# Nanobody substitutions against a bacterial DUF6471 domain-containing protein

The target, a DUF6471 domain-containing protein from bacteria: MSQDWERKVKGMLKAELKRRDVTYQQLAEKLAVIGVSETPENIANKISRGRFSAVFLVQCLEVIGVTNVRLD

The starting nanobody, numbered sequentially along the chain: QVQLQESGGGLVQAGGSLRLSCAAAGRTGRLIAVGWFRQAPGKEREFVGTMTSLGGGKYYADSVKGRFIISRDNAKNTVYLQMNSLKPEDTAVYYCAALYINLAIEITPIYWGQGTQVTVSS

Predicted structure:
Amino acid sequence: MSQDWERKVKGMLKAELKRRDVTYQQLAEKLAVIGVSETPENIANKISRGRFSAVFLVQCLEVIGVTNVRLD
Amino acid sequence: QVQLQESGGGLVQAGGSLRLSCAAAGRTGRLIAVGWFRQAPGKEREFVGTMTSLGGGKYYADSVKGRFIISRDNAKNTVYLQMNSLKPEDTAVYYCAALYINLAIEITPIYWGQGTQVTVSS
């Protein structure tokens, strides 16, 4: 039941990362600049589950330069 | 390429103040975030504070909160770290890291400075 929403959320984040050719290692390095400490392994786990916080999502989007996200 | 240069380090007595600068030279794009870090001898590098473009957010490590202030001069493409009420424990090499966006190709490179020494004597 929640899998559909989790799939949508992880799909959004993965799509933005892929468009910008950002690896989980690179994402971890970018997050570190803003004081967010995440290992690439933990990032991979969070994204795979699709159950990361809205705060984590916004932090990721900011450090890869995304200012707009379409829900449609 | 963007080059970051820290400056303003030096020797100061406990209780004193210093202002560090992080200046960017080159074609930078738009600044997304800057982070300040420090590394004391024999210790791992630690996060000091950050300023992000979204919402103008500033966040500091507990050890410096209330004593350190990050600010920005957009005209000079420079970010500052004002360090007040300095303690011997603040002695470290201070580094800035900046995250920019290159809108033409939608990449967000990270640049690091070379570091500036801050020494706080008792």

Every structure and effect on binding described here was computed, not measured.

## Candidate 1: T52->I and I107->R

The binder's T52, in CDR2, rested against target I34, while I107, in CDR3, had no stable contact. Together, the substitutions were predicted to enhance binding, and this candidate became the parent sequence.

I52 still met I34, and R107 lay against target R20. The binder lost a backbone hydrogen bond from L54 to target E62 and a salt bridge from E106 to target R20. Isoleucine plausibly suited the nonpolar I34 better than threonine, though either substitution could have supplied the gain.

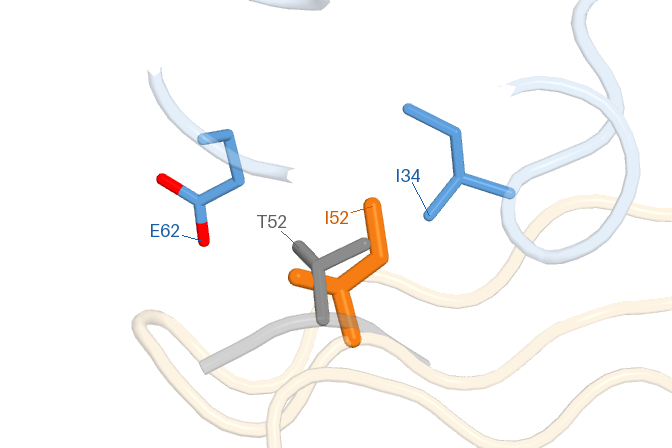
T52->I is shown with target I34 and E62, with the old side chain gray, the new one orange and target residues blue. Throughout, dashed lines are the polar contacts of just the one model drawn; the discussion ignores those that don't recur across predictions.

## Candidate 2: G55->N, I105->T and E106->Q

Binder G55 (CDR2) and I105 (CDR3) made no lasting contact, and E106 only grazed target R19 and R20. Predicted affinity was about the same as that of the parent sequence, which was kept.

N55 and T105 stayed clear of the target, and Q106 brushed its R20 and I64. Nearby contacts shifted, but the substituted side chains probably had contributed little.

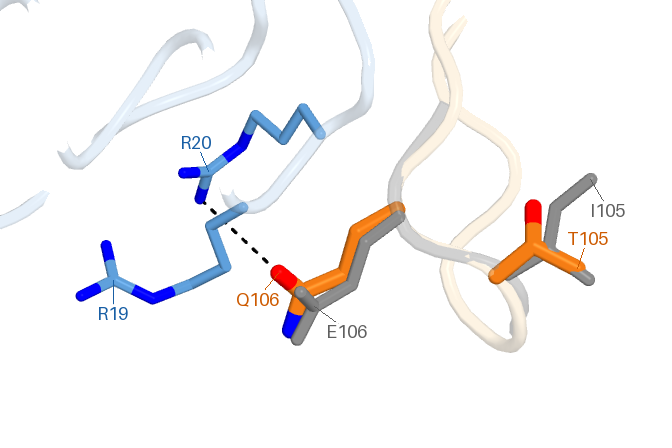
E106->Q and I105->T are shown with target R19 and R20.

## Candidate 3: I52->W and I110->P

Binder I52 sat against target I34, and I110, in CDR3, covered the helical target residues E29, K30 and V33. The prediction was for a far poorer binder than the parent sequence.

P110 kept those neighbors, but W52 met target E62 instead of I34, and binder T50 lost its hydrogen bond to the target's V33 backbone. Tryptophan may have been too bulky here, or proline may have strained CDR3.

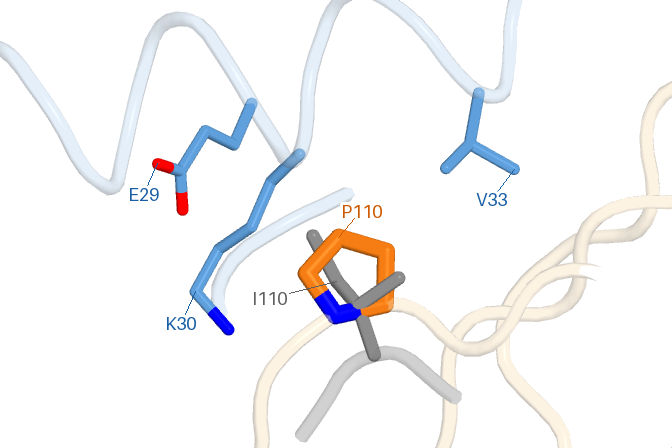
I110->P is shown with target E29, K30 and V33.

## Candidate 4: L54->F, I101->Y and P109->A

Binder L54 (CDR2) grazed target E62. In CDR3, I101 lay against target G65 and P109 brushed target K30. These substitutions strengthened predicted binding and were carried forward.

Each new residue kept its predecessor's contact, while binder R107 gained a salt bridge with target D21. Removing proline may have let the loop settle differently, although the three effects could not be separated.

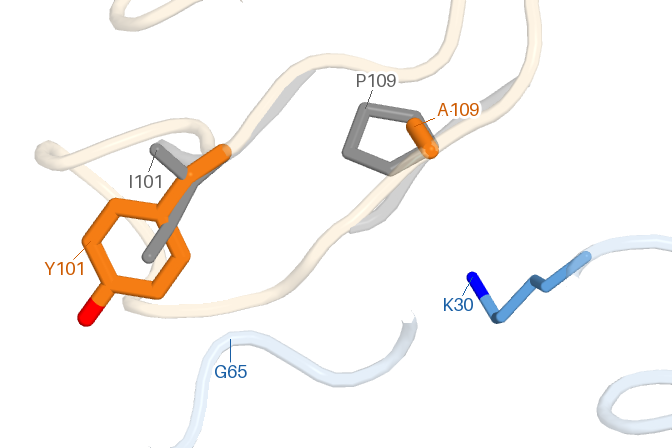
I101->Y and P109->A are shown with target K30 and G65.

## Candidate 5: V34->L, R107->D and T108->I

Binder V34 (CDR1) only skimmed target V33. R107 lay along target R20, hydrogen-bonded to the R19 and R20 backbone, and formed the D21 salt bridge. T108 (CDR3) hydrogen-bonded to target K30 and the V63 backbone, and nestled against V63 and I64. Computed affinity fell far below that of the parent sequence.

L34 remained peripheral, and D107 hardly reached R20. I108 met target I64 and G65 but hydrogen-bonded to K30 only through its backbone. Placing a negative charge near D21 and removing threonine's hydroxyl were both plausible costs.

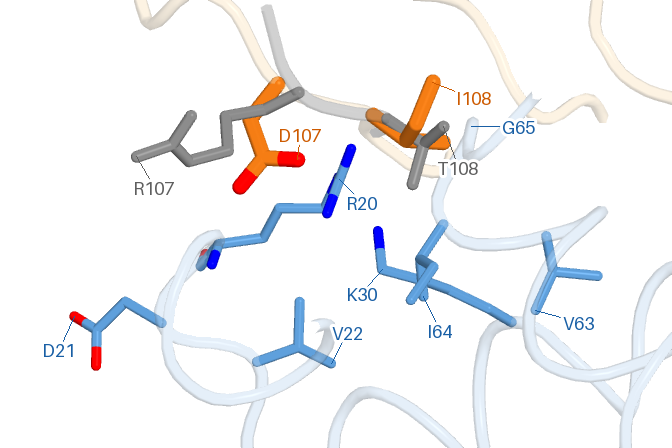
T108->I and R107->D are shown with target R20, D21, V22, K30, V63, I64 and G65.

## Candidate 6: F54->R, A97->L and I110->L

Binder F54 grazed target E62, A97 (CDR3) grazed target V33, and I110 covered target E29, K30 and V33. This candidate was expected to bind less well than the parent sequence.

R54 formed no salt bridge with E62. L97 pressed against V33, while L110 kept E29 and V33 but lost K30. A larger residue at 97 may have crowded the site, but the contacts singled out no cause.

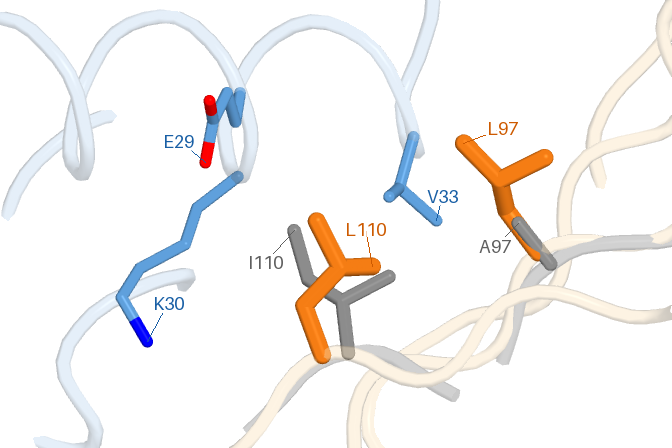
I110->L and A97->L are shown with target E29, K30 and V33.

## Candidate 7: A97->P, R107->H and I110->L

Binder A97 lay at the edge of target V33, R107 engaged target R19, R20 and D21, and I110 spanned target E29, K30 and V33. Modelled binding was diminished by these substitutions.

P97 remained marginal, and L110 again missed K30. H107 still lay against R20 but made neither the hydrogen bonds nor the salt bridge. Histidine, shorter and usually uncharged, probably could not replace arginine, though proline may also have disturbed the base of CDR3.

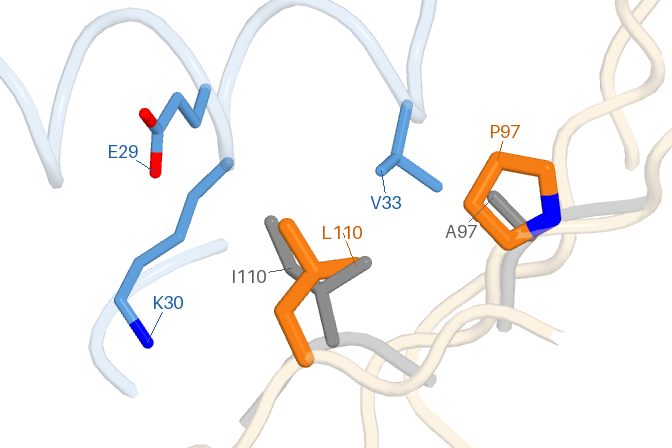
I110->L and A97->P are shown with target E29, K30 and V33.

## Candidate 8: G55->N, Y101->L and L103->P

Binder Y101 rested against target G65, whereas G55 and L103 (CDR3) had no stable partner. Predicted affinity was higher, making this candidate the new parent sequence.

L101 kept the G65 contact, and N55 and P103 stayed off the target. Elsewhere, binder A33 came against target V33 and I34, and E106 gained a backbone hydrogen bond to target R20, while R107 lost its D21 salt bridge. The benefit may have been indirect, perhaps from proline restricting the loop's shape.

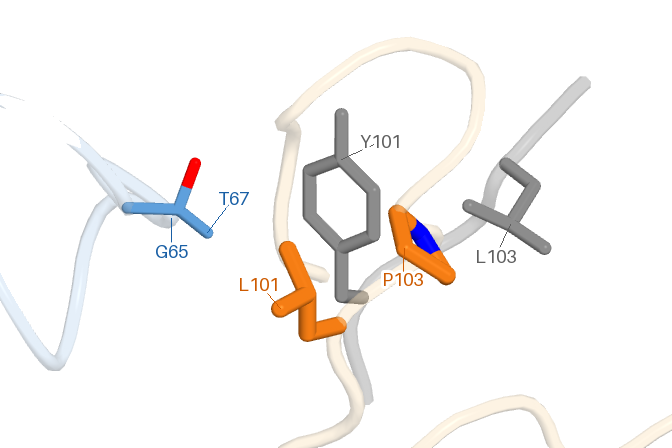
Y101->L and L103->P are shown with target G65 and T67.

## Candidate 9: I105->T, E106->G and A109->S

Binder E106 now formed a salt bridge and a backbone hydrogen bond with target R20, and a hydrogen bond with target T67. I105 had no steady partner, and A109 grazed target K30. The candidate was predicted to be on par with the parent sequence and was not adopted.

T105 and S109 stayed peripheral. G106 kept only the backbone bond, suggesting that the glutamate side chain was dispensable. Exposed salt bridges often add little, because water competes for both charges.

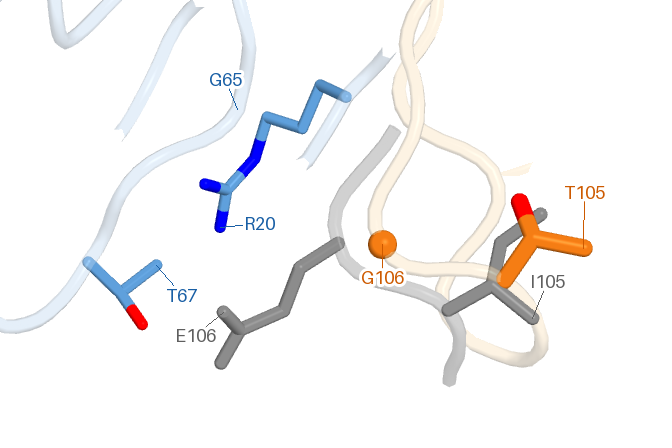
E106->G and I105->T are shown with target R20, G65 and T67.

## Candidate 10: P103->L and E106->Q

Binder P103 made no stable contact, while E106 bonded to target R20 and T67. Predicted binding was essentially unaffected, and the parent sequence stayed.

L103 brushed T67, and Q106 kept the hydrogen bonds without the salt bridge. The charge again seemed unnecessary. Restoring leucine at no evident cost also weakened the idea that P103 explained the gain in candidate 8.

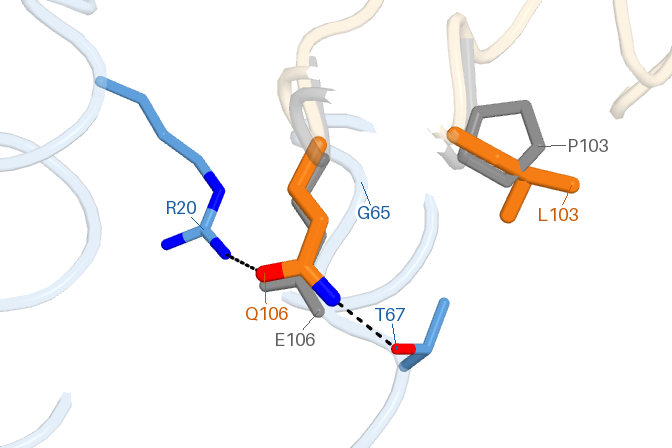
E106->Q and P103->L are shown with target R20, G65 and T67.

## Candidate 11: A33->P and T50->W

Binder A33 (CDR1) fitted against target V33 and I34. T50 (CDR2) hydrogen-bonded to the V33 backbone and leaned on I34. Computed affinity was far lower than that of the parent sequence.

The complex could not be modelled reliably, so new contacts were unknown. Tryptophan might not have fitted in threonine's space, and proline might have distorted the binder's backbone.

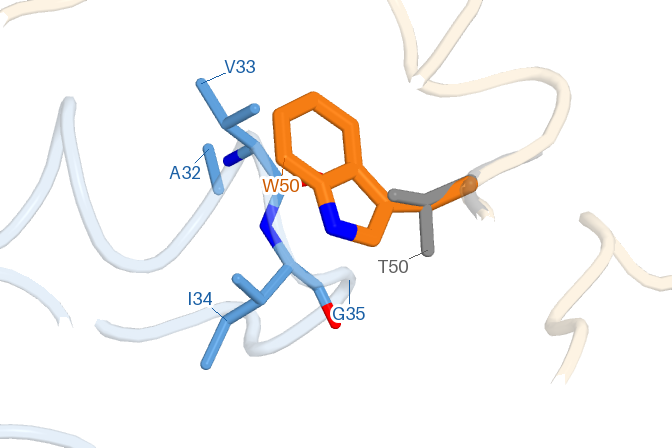
T50->W is shown with target A32, V33, I34 and G35, with the variant laid onto the parent sequence's pose.

## Candidate 12: E106->S, T108->I and A109->T

Binder E106 engaged target R20 and T67, T108 hydrogen-bonded to target K30 and V63, and A109 skimmed K30. The prediction was for a much poorer binder.

S106 only brushed target R20 and I64, and T109 stayed marginal. I108 lay against target V63, I64 and G65 but kept only its backbone bond to K30. Since positions 106 and 109 had tolerated other substitutions, the missing hydroxyl at 108 was the likeliest cause.

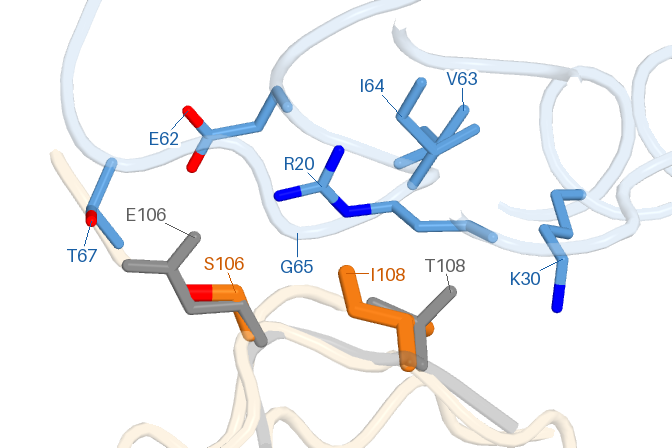
T108->I and E106->S are shown with target R20, K30, E62, V63, I64, G65 and T67.

## Candidate 13: R30->K, T50->R and L99->F

Binder R30 (CDR1) grazed target T67, T50 held target V33 and I34, and L99 (CDR3) sat against target K30, V33 and V63. These substitutions greatly diminished predicted binding.

The binder's new K30 had no lasting contact. R50 hydrogen-bonded to the backbone of target A32 and V33 and met I34 and G35, while F99 added contact with I34. However, binder I32 and A33 lost their contacts. The larger side chains may have pushed CDR1 away, so the added contacts need not have meant a better fit.

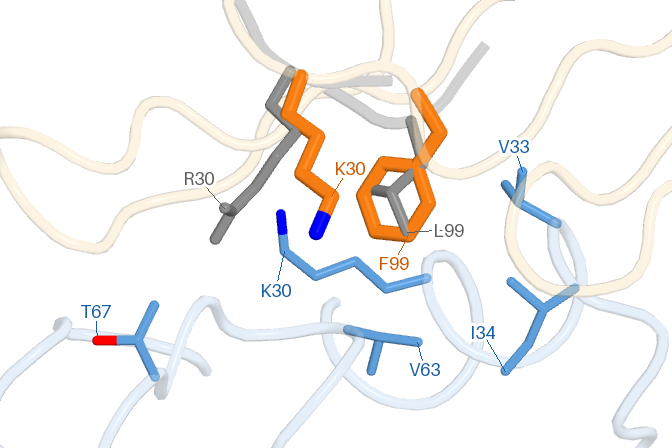
L99->F and R30->K are shown with target K30, V33, I34, V63 and T67.

## Candidate 14: R107->Q and T108->I

Binder R107 lay along target R20 and bonded to the R19 and R20 backbone, while T108 bridged target K30 and V63. Modelled affinity was far below that of the parent sequence.

Q107 retained R20 but lost R19, and binder A33 and L101 lost their contacts. I108 again lacked threonine's side-chain hydrogen bonds. Although never tested alone, T108->I accompanied a large drop every time, suggesting that nonpolar contact could not replace the hydroxyl.

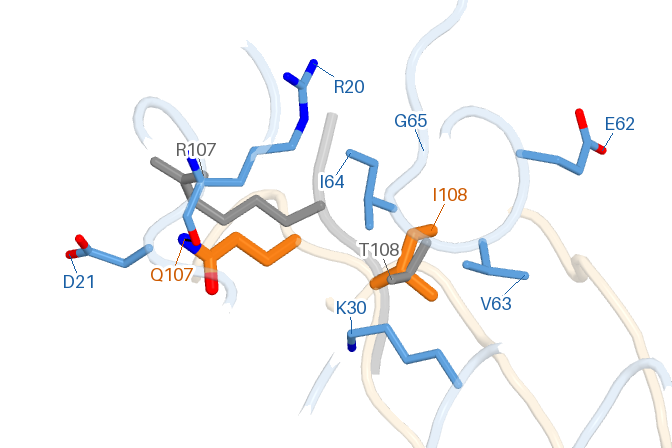
T108->I and R107->Q are shown with target R20, D21, K30, E62, V63, I64 and G65.

## Candidate 15: A33->L, T50->D and A109->L

Binder A33 and T50 both met target V33 and I34, and A109 grazed target K30. This candidate was expected to bind far less well than the parent sequence.

No trustworthy binding arrangement emerged. Leucine may have overfilled position 33, and aspartate would have placed a charge beside a nonpolar patch, but neither explanation could be checked against contacts.

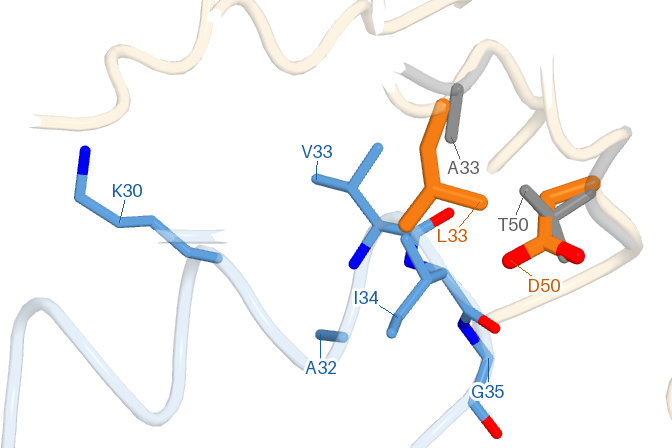
T50->D and A33->L are shown with target K30, A32, V33, I34 and G35, with the variant laid onto the parent sequence's pose.

## Candidate 16: I32->L and I110->L

Binder I32 (CDR1) rested against target E62, and I110 covered target E29, K30 and V33. Predicted binding was about unchanged, and the parent sequence was retained.

L32 only brushed E62, L110 lost K30, and binder A33 and L99 lost contact with V33. These losses seemed tolerable, suggesting that the declines in candidates 6 and 7 came mainly from the substitutions accompanying I110->L.

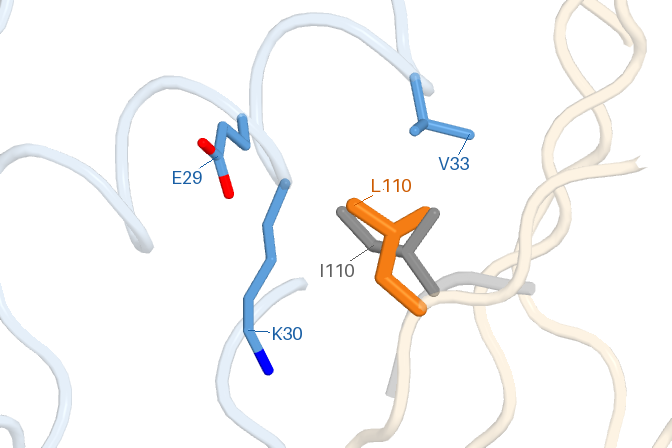
I110->L is shown with target E29, K30 and V33.

## The final design

Candidate 8 was the best overall, with a confidently modelled interface and far stronger predicted binding than the start. It carried T52->I, L54->F, G55->N, I101->L, L103->P, I107->R and P109->A.

Its sequence: QVQLQESGGGLVQAGGSLRLSCAAAGRTGRLIAVGWFRQAPGKEREFVGTMISFNGGKYYADSVKGRFIISRDNAKNTVYLQMNSLKPEDTAVYYCAALYLNPAIERTAIYWGQGTQVTVSS

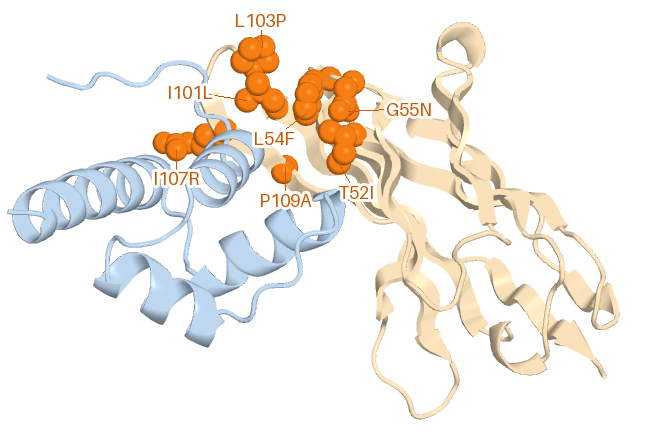
The final complex is shown with the target pale blue, the binder pale orange and side chains that differ from the start as orange spheres.

## What this target wants from a binder

The predictions favored a close, largely nonpolar fit around target A32, V33, I34 and G35. The binder supplied it with small A33, framework F37 and F47, aliphatic I52 and L99, and T50, which also hydrogen-bonded to the target backbone. In CDR3, they favored threonine at 108, bonding to target K30 and V63, and arginine at 107, reaching the backbone of target R19 and R20. Leucine at 101 covered target G65, and isoleucine or leucine served at 32 and 110. Binder position 105 tolerated threonine, and 106 did not appear to need a charge.

The predictions argued against isoleucine at 108, aspartate, histidine or glutamine at 107, bulky or charged residues at 50, tryptophan at 52, and leucine or proline at 33 or 97. Because substitutions always came in groups, these preferences remained inferences rather than isolated effects.